Engineer: The target is a recombinase family protein from Bacilli: MIIAYARVSSTDQNVERQIEALKKHGAEKIFVEKKSGVSAIHREEFNHALSFVREGDFFMVEAIDRLGRNYGEVIQTVHTLKEKQVGLMVTSVPLLSEPIGDPL

The starting nanobody, numbered sequentially rather than by an antibody scheme, is: EVQLVESGGGLVQPGGSLRLSCTTSTSISNLYMEGWYRQAPGKQRELVASITDDGGITYADSMKGRFTISRDNARNTVFLEMNNLTTEDTAVYYCNALFSVGFGEYENYWGQGTQVTVSS

Folding the sequences together gives this model.
């Protein structure tokens, strides 16, 4: 199953554009994080998406910076996906925008 | 499972008009967003128009105000009215729907597609 995560960014306050890219690349389920005050700090929908994915799934984002707020968080997310045997898809990076044989 | 059924495609001359319909097989409660996408042979699928549950509408820039999306909630149907068609509008048109299944969680569905051919 292809599971996607989207969040608004400073350059794209209209989440539909991110959702469009994710749909186009085959996302079947989409978790959307809307920025709302203090609660956005906890990344509630991001954590739901990570707990939902299982072995053989693909985790899809539009850009690498959706995987975390800094380099350390991005690396931890990639490690978590690898431990779960979940592939990573990044729609803004052509080599990562299609499912490949083995998940990351 | 949600099923989307498109209709209204066909052959039309340049400058002509078509109205596409997409009917959902289930109640549209929890519907977040519907839209129309198209795919020409050898090209990637692209957005044509979308409409949200609160009535927000987005059109792709290339449609130049020629297309109109609307919804009839009583019939679980979304429409795409296409006017002043050109050969560049030839594609398979797909209905798309995004349903809320929880806070911040959505499921994405596609129709089977309907062919639109613009040819003199």

Analyst: All structures and effects on binding discussed here are computed, not measured.

Engineer: What does Glu107Gln in the binder's CDR3 do?

Analyst: Predicted affinity increases, and this variant becomes the baseline. Glu107 forms a salt bridge with target Lys29. Glutamine hydrogen-bonds to that lysine and to the backbone of target Glu28, plausibly because an amide can donate hydrogen bonds as well as accept them. In CDR1, Tyr32 gains a hydrogen bond to target Glu16, and both Tyr32 and Met33 settle against target Ile19.

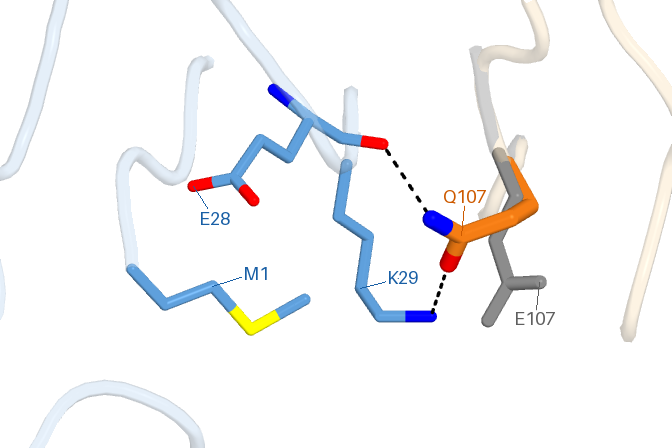
Glu107Gln beside target Met1, Glu28 and Lys29, with the old side chain gray, the new one orange and target residues blue. These views use one predicted model apiece and draw its polar contacts as dashes; the text goes by what most predictions agree on, which may be fewer bonds.

Engineer: What about Tyr32His with Met33Ile, both in CDR1?

Analyst: The pair is strongly disfavored by the calculation. In the baseline, both residues lie against Glu16 and Ile19 on a target helix, and the tyrosine hydrogen-bonds to Glu16. The variant has no reliable placement on the target. A smaller ring and a branched side chain may fit poorly, but their effects cannot be separated.

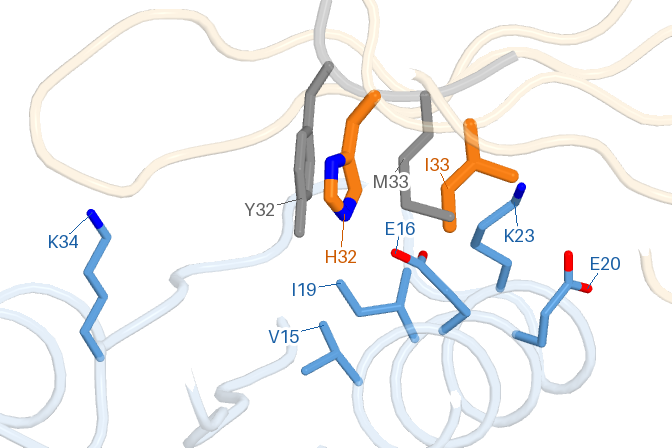
Tyr32His and Met33Ile near target Val15, Glu16, Ile19 and Lys23.

Engineer: How do Gly102Arg and Gln107Asp fare together in CDR3?

Analyst: They outperform the baseline in silico and are carried forward. Gly102 has no stable contact, whereas arginine reaches target His48 with a hydrogen bond. Asp107 trades the glutamine's hydrogen bonds for a salt bridge with target Lys29. The gain comes even though binder Tyr32 loses its bond to target Glu16 and its contact with Ile19.

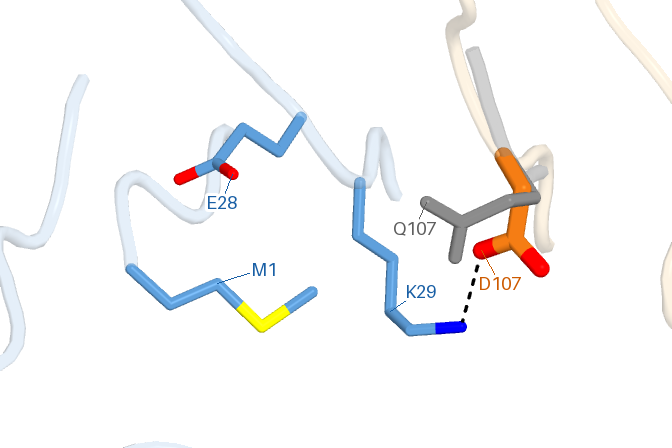
Gln107Asp with target Met1, Glu28 and Lys29.

Engineer: And Asp53Ser in CDR2 with Phe103Pro in CDR3?

Analyst: This variant is expected to be a stronger binder, so it becomes the baseline. Position 53 has no persistent contact either way, and both residues at 103 only graze target Glu45. Framework Leu47 gains a backbone hydrogen bond to target Glu20. The local contacts do not explain the result, though proline might stiffen the loop in a useful shape.

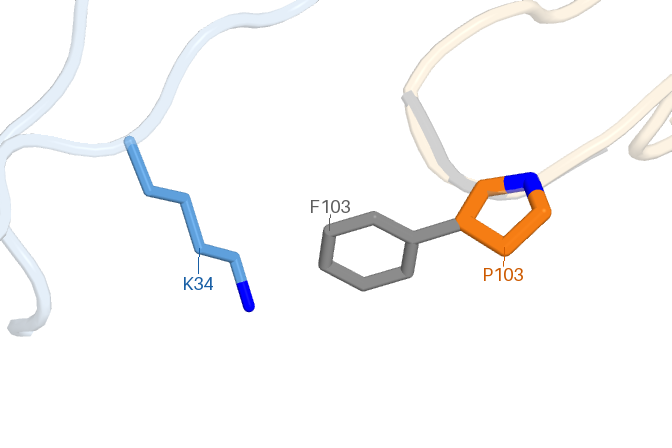
Phe103Pro shown with target Lys34.

Engineer: What follows from Glu34Met in CDR1 and Asp54Ser in CDR2?

Analyst: The modelled interface improves, and both mutations stay. Neither residue at 34 engages the target, while Ser54 newly brushes target Asp12. Elsewhere, binder Tyr32 meets target Val15, Thr58 rests against target Arg17, and framework Asp61 forms a salt bridge with that arginine. Removing negative charge may ease the approach to a helix carrying Asp12, Glu16 and Glu20.

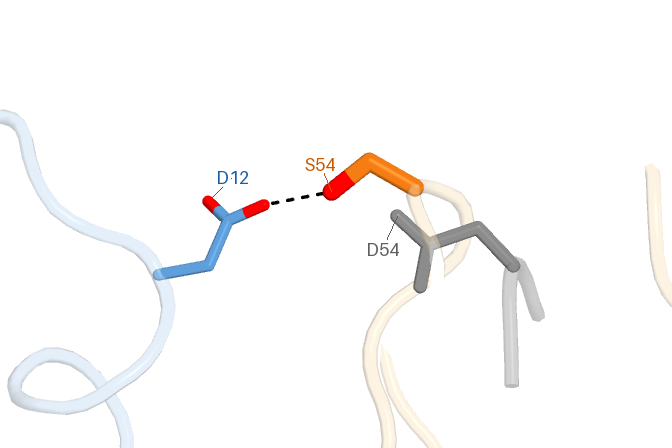
Asp54Ser next to target Asp12.

Engineer: Suppose the binder takes Tyr32Glu, plus Leu98Tyr in CDR3.

Analyst: Predicted affinity decreases sharply. Glu32 gives up the tyrosine's contact with target Val15. Tyr98 keeps the leucine's contact with target Lys23 and adds Ile19, but framework Tyr37 loses its hydrogen bond to target Glu16 and its packing against Lys23 and Lys24. Either extra charge near the helix's acidic residues or extra bulk at 98 could be responsible.

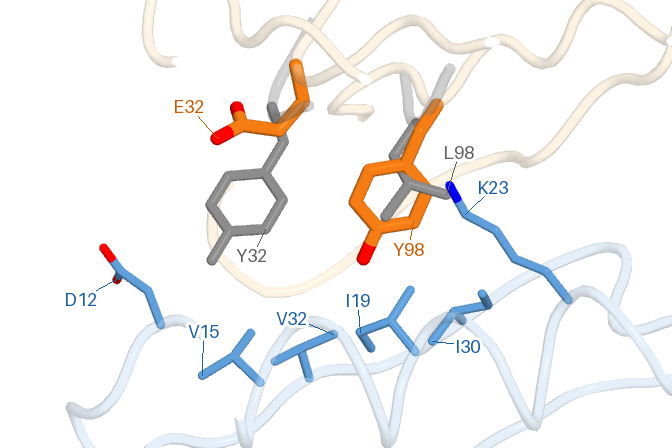
Leu98Tyr and Tyr32Glu among target Asp12, Val15, Ile19 and Lys23.

Engineer: What does Tyr32Met do by itself?

Analyst: It underperforms by a wide margin in silico. Methionine only skims target Ile19, where tyrosine rests on Val15. Binder Tyr37 loses its bond to target Glu16 and its contact with Lys23, and binder Leu47 comes away from Glu16. A flexible chain may position the helix less well than the tyrosine ring.

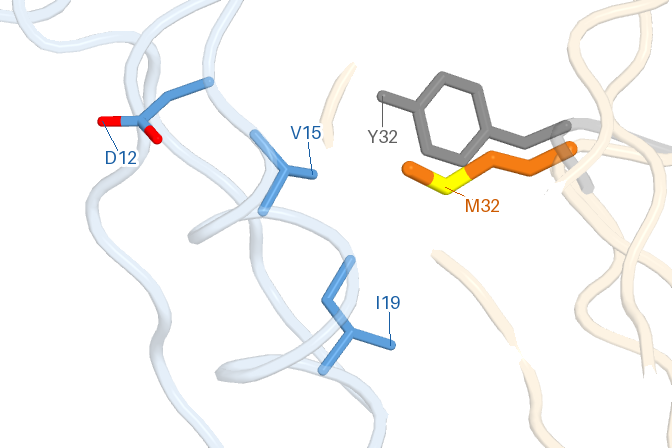
Tyr32Met with target Asp12, Val15 and Ile19.

Engineer: How about Ile57Asn in CDR2 with Gly104Phe in CDR3?

Analyst: That variant is expected to be a much weaker binder. Position 57 makes no lasting contact before or after. Phe104 retains the glycine's backbone hydrogen bond with target Val32 and adds packing against Val32, Lys34 and Glu45. However, binder Tyr37, Ser50 and Thr58 lose packing against target Lys23, Glu16 and Arg17, respectively. New contacts at one edge may come at the expense of the fit elsewhere.

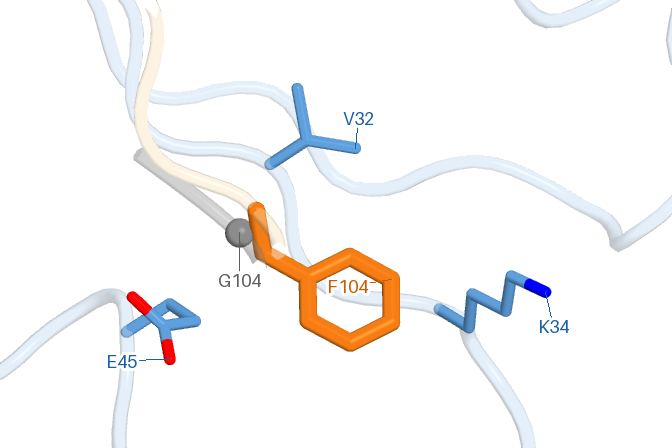
Gly104Phe beside target Val32, Lys34 and Glu45.

Engineer: What happens with Tyr32Val in CDR1?

Analyst: The modelled interface deteriorates. Valine contacts target Glu16 instead of Val15. Binder Leu98 and Asn108 pick up target Ile19 and Lys23, respectively, but binder Tyr37 leaves Lys23, and Leu47 loses its packing on target Glu16 and its backbone bond to Glu20. As with methionine, hydrophobic character alone seems unable to replace tyrosine.

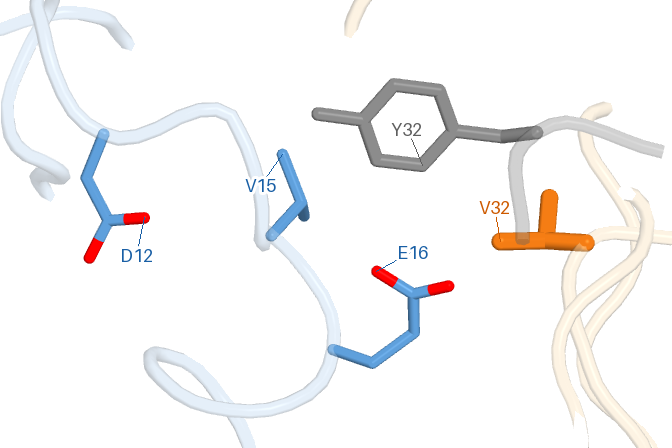
Tyr32Val near target Asp12, Val15 and Glu16.

Engineer: And Asn96Leu, at the base of CDR3?

Analyst: It is heavily disfavored by the calculation. Asn96 both lies against target Lys23 and hydrogen-bonds to it, while the leucine variant yields no trustworthy bound arrangement. Leucine is similar in size but its side chain cannot accept a hydrogen bond, which suggests that the lysine needs a polar partner here.

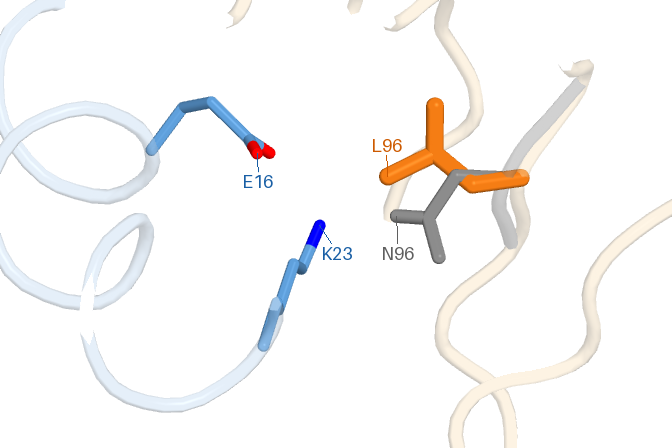
Asn96Leu laid onto the baseline's pose, with target Glu16 and Lys23.

Engineer: What if Arg102Gly restores the starting residue in CDR3?

Analyst: Predicted affinity decreases. In the current baseline, arginine only lightly touches target Phe31 and His48, and glycine makes no steady contact. Yet the reversal also removes binder Leu47's backbone bond to target Glu20, Asp61's salt bridge with target Arg17, and Asn96's packing on target Lys23. Arg102 therefore appears to help, perhaps partly because glycine loosens the loop.

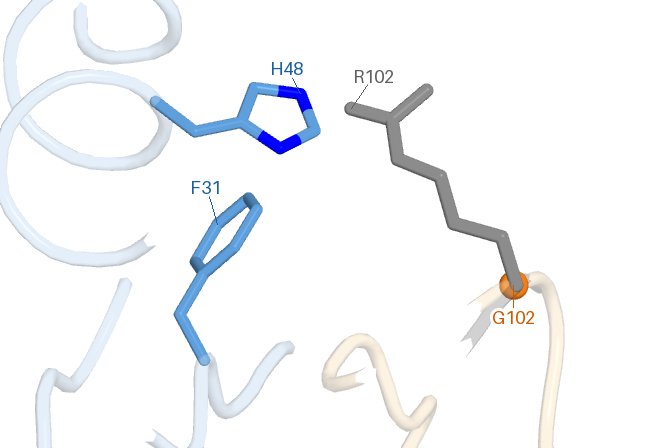
Arg102Gly alongside target Phe31 and His48.

Engineer: What is the effect of Thr52Arg in CDR2?

Analyst: The variant underperforms in silico. Threonine just grazes target Asp12, whereas arginine packs against target Glu16 and forms a salt bridge with it. Meanwhile, binder Tyr37 loses its bond to Glu16 and its contact with target Lys23, and Tyr32 leaves target Val15. The arginine may be competing for a glutamate that already has a partner.

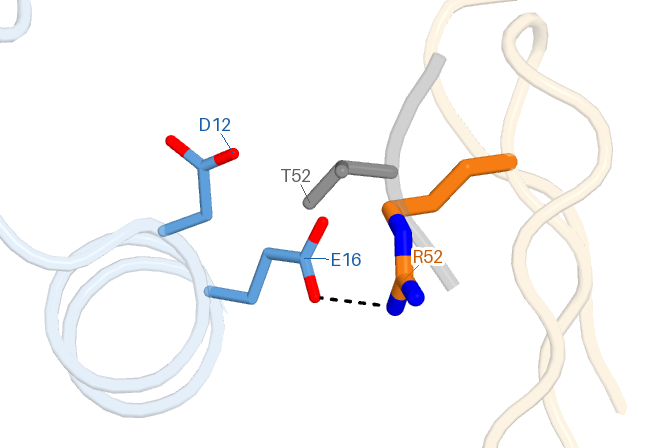
Thr52Arg with target Asp12 and Glu16.

Engineer: How does CDR3 respond to Gly104Pro with Asn108Ser?

Analyst: A far weaker binder is expected. Gly104 pairs its backbone with target Val32, while Asn108 hydrogen-bonds to the backbones of target Ala27 and Glu28. The variant cannot be placed with confidence. Proline lacks a backbone amide hydrogen and restricts the chain's shape, so it could disrupt pairing with the target strand, although the serine may also contribute.

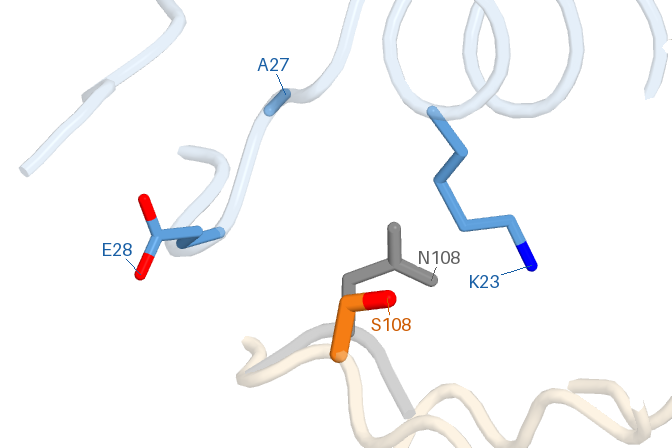
Asn108Ser near target Lys23, Ala27 and Glu28.

Engineer: And Arg102Pro with Asp107Pro, in the same loop?

Analyst: Predicted affinity decreases steeply. No dependable pose emerges, and prolines cannot reproduce Asp107's salt bridge with target Lys29 or Arg102's reach toward target Phe31 and His48. Position 107 also sits between binder Tyr106 and Asn108, which both pair with the target backbone, so proline there might distort the strand.

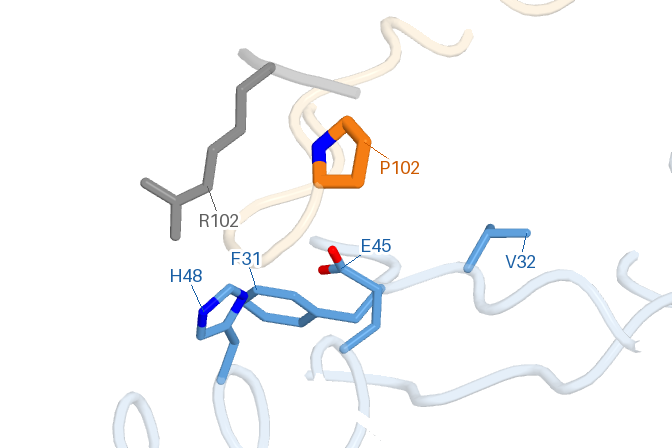
Arg102Pro overlaid on the baseline's pose, with target Phe31, Val32, Glu45 and His48.

Engineer: What comes of Tyr32Phe in CDR1 with Ser50Pro in CDR2?

Analyst: The modelled interface deteriorates markedly. Phe32 loses target Val15 and merely brushes Ile19, while Pro50 loses the serine's contact with target Glu16. Binder Tyr37 switches its hydrogen bond from target Glu16 to Glu20 and stops packing on Lys23 and Lys24. Because proline could reshape the binder's backbone, this does not establish that the hydroxyl of Tyr32 is essential.

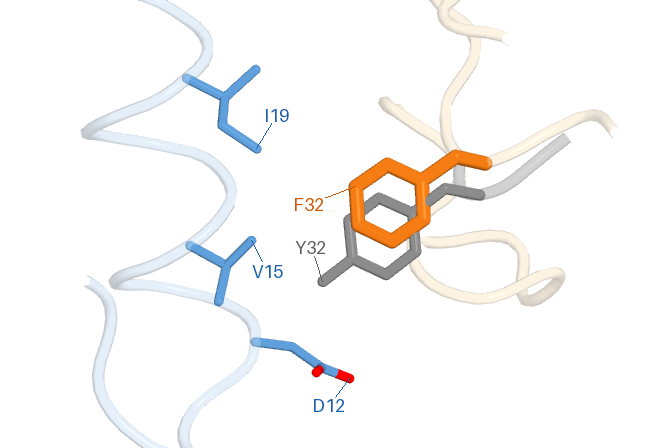
Tyr32Phe beside target Asp12, Val15 and Ile19.

Engineer: How about Met33Gln in CDR1 with Ile57Lys in CDR2?

Analyst: The combination is disfavored by the calculation. Met33 lies against target Val15 and Glu16, whereas glutamine hydrogen-bonds to target Lys23. Position 57 still has no steady partner. Binder Tyr37 exchanges its bond to target Glu16 and its packing on Lys23 and Lys24 for hydrogen bonds to Glu20 and Lys23. The new polar contacts apparently do not repay the lost packing.

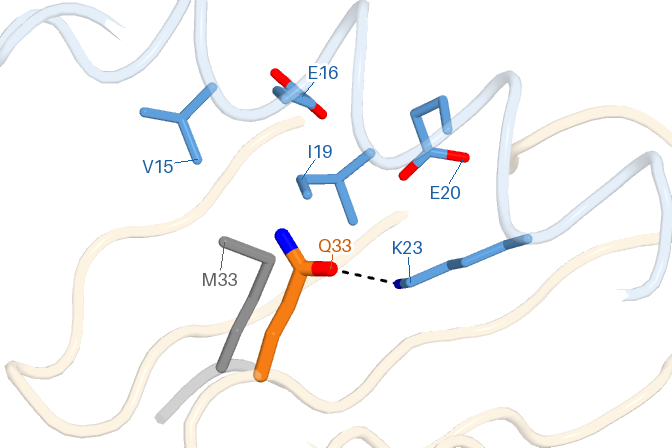
Met33Gln among target Val15, Glu16, Ile19, Glu20 and Lys23.

Engineer: What if Tyr59Phe in CDR2 accompanies Asn108Ser in CDR3?

Analyst: The variant greatly underperforms in silico. Ser108 keeps the backbone pairing and packing with target Glu28 but lacks the asparagine's bond to Ala27, perhaps because it is shorter. Phe59 loses a backbone hydrogen bond to target Arg17, which removing a hydroxyl does not directly explain. Binder Tyr32 leaves target Val15, Leu47 leaves target Glu16, and Tyr37 bonds to target Lys23 instead of Glu16. Neither mutation can be blamed alone.

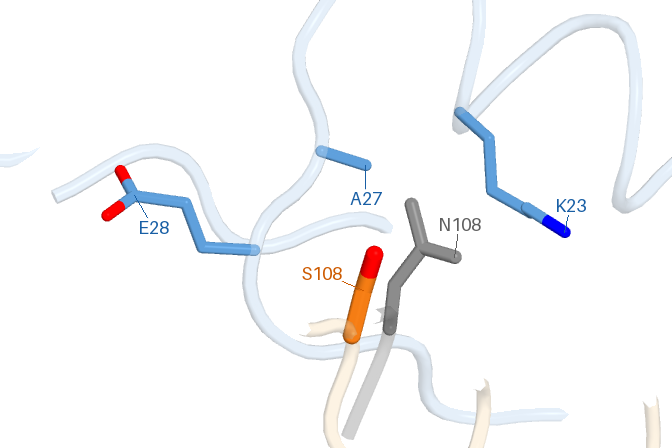
Asn108Ser with target Lys23, Ala27 and Glu28.

Engineer: What does Thr58Asn do in CDR2?

Analyst: Predicted affinity is essentially unchanged, and the baseline keeps threonine. Thr58 hydrogen-bonds to the backbone of target Gln13 and rests on Arg17, while asparagine makes only glancing contact with target Gln13, Glu16 and Arg17. The threonine's contacts therefore seem to contribute little.

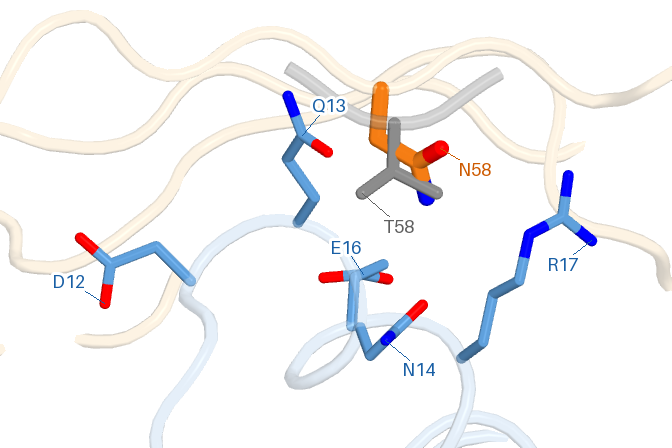
Thr58Asn near target Gln13, Glu16 and Arg17.

Engineer: Which design comes out best overall?

Analyst: The one carrying Glu34Met, Asp53Ser, Asp54Ser, Gly102Arg, Phe103Pro and Glu107Asp, which is expected to be a much stronger binder than the start: EVQLVESGGGLVQPGGSLRLSCTTSTSISNLYMMGWYRQAPGKQRELVASITSSGGITYADSMKGRFTISRDNARNTVFLEMNNLTTEDTAVYYCNALFSVRPGEYDNYWGQGTQVTVSS

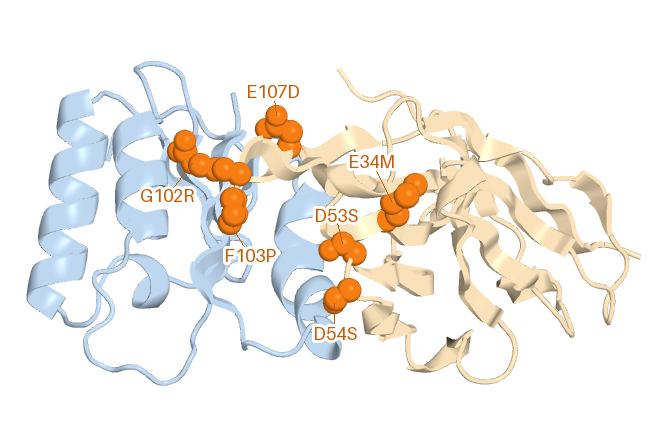
The whole final complex, with the target pale blue, the binder pale orange and side chains that differ from the start as orange spheres.

Engineer: So what does this target want from a binder?

Analyst: The predictions favor a CDR3 that runs along the target's strand, with binder Gly104, Tyr106 and Asn108 pairing backbone to backbone with target Val32, Ile30 and Glu28. Acidic side chains at binder positions 105 and 107 complement target Lys29, and arginine is preferred to glycine at 102.

Against the target helix, they favor binder Tyr32 and Met33 packing on Val15, and framework Tyr37 hydrogen-bonding to Glu16. Binder Leu47 covers target Glu16 and Glu20, and Asp61 pairs with target Arg17. Target Lys23 is best served by polar Asn96, with packing from Tyr37, Leu98 and Trp110. Neutral replacements for the binder's acids at 34, 53 and 54 appear in favored variants, though none is assessed alone.

The calculations argue against replacing Tyr32, putting leucine at 96 or adding arginine at 52. Less certainly, since the evidence comes from paired mutations, they discourage bulk at 104, serine at 108, and proline at 50, 102, 104 or 107, although proline is accommodated at 103. Above all, they disfavor gaining a local contact while the binder's existing contacts along the helix are lost.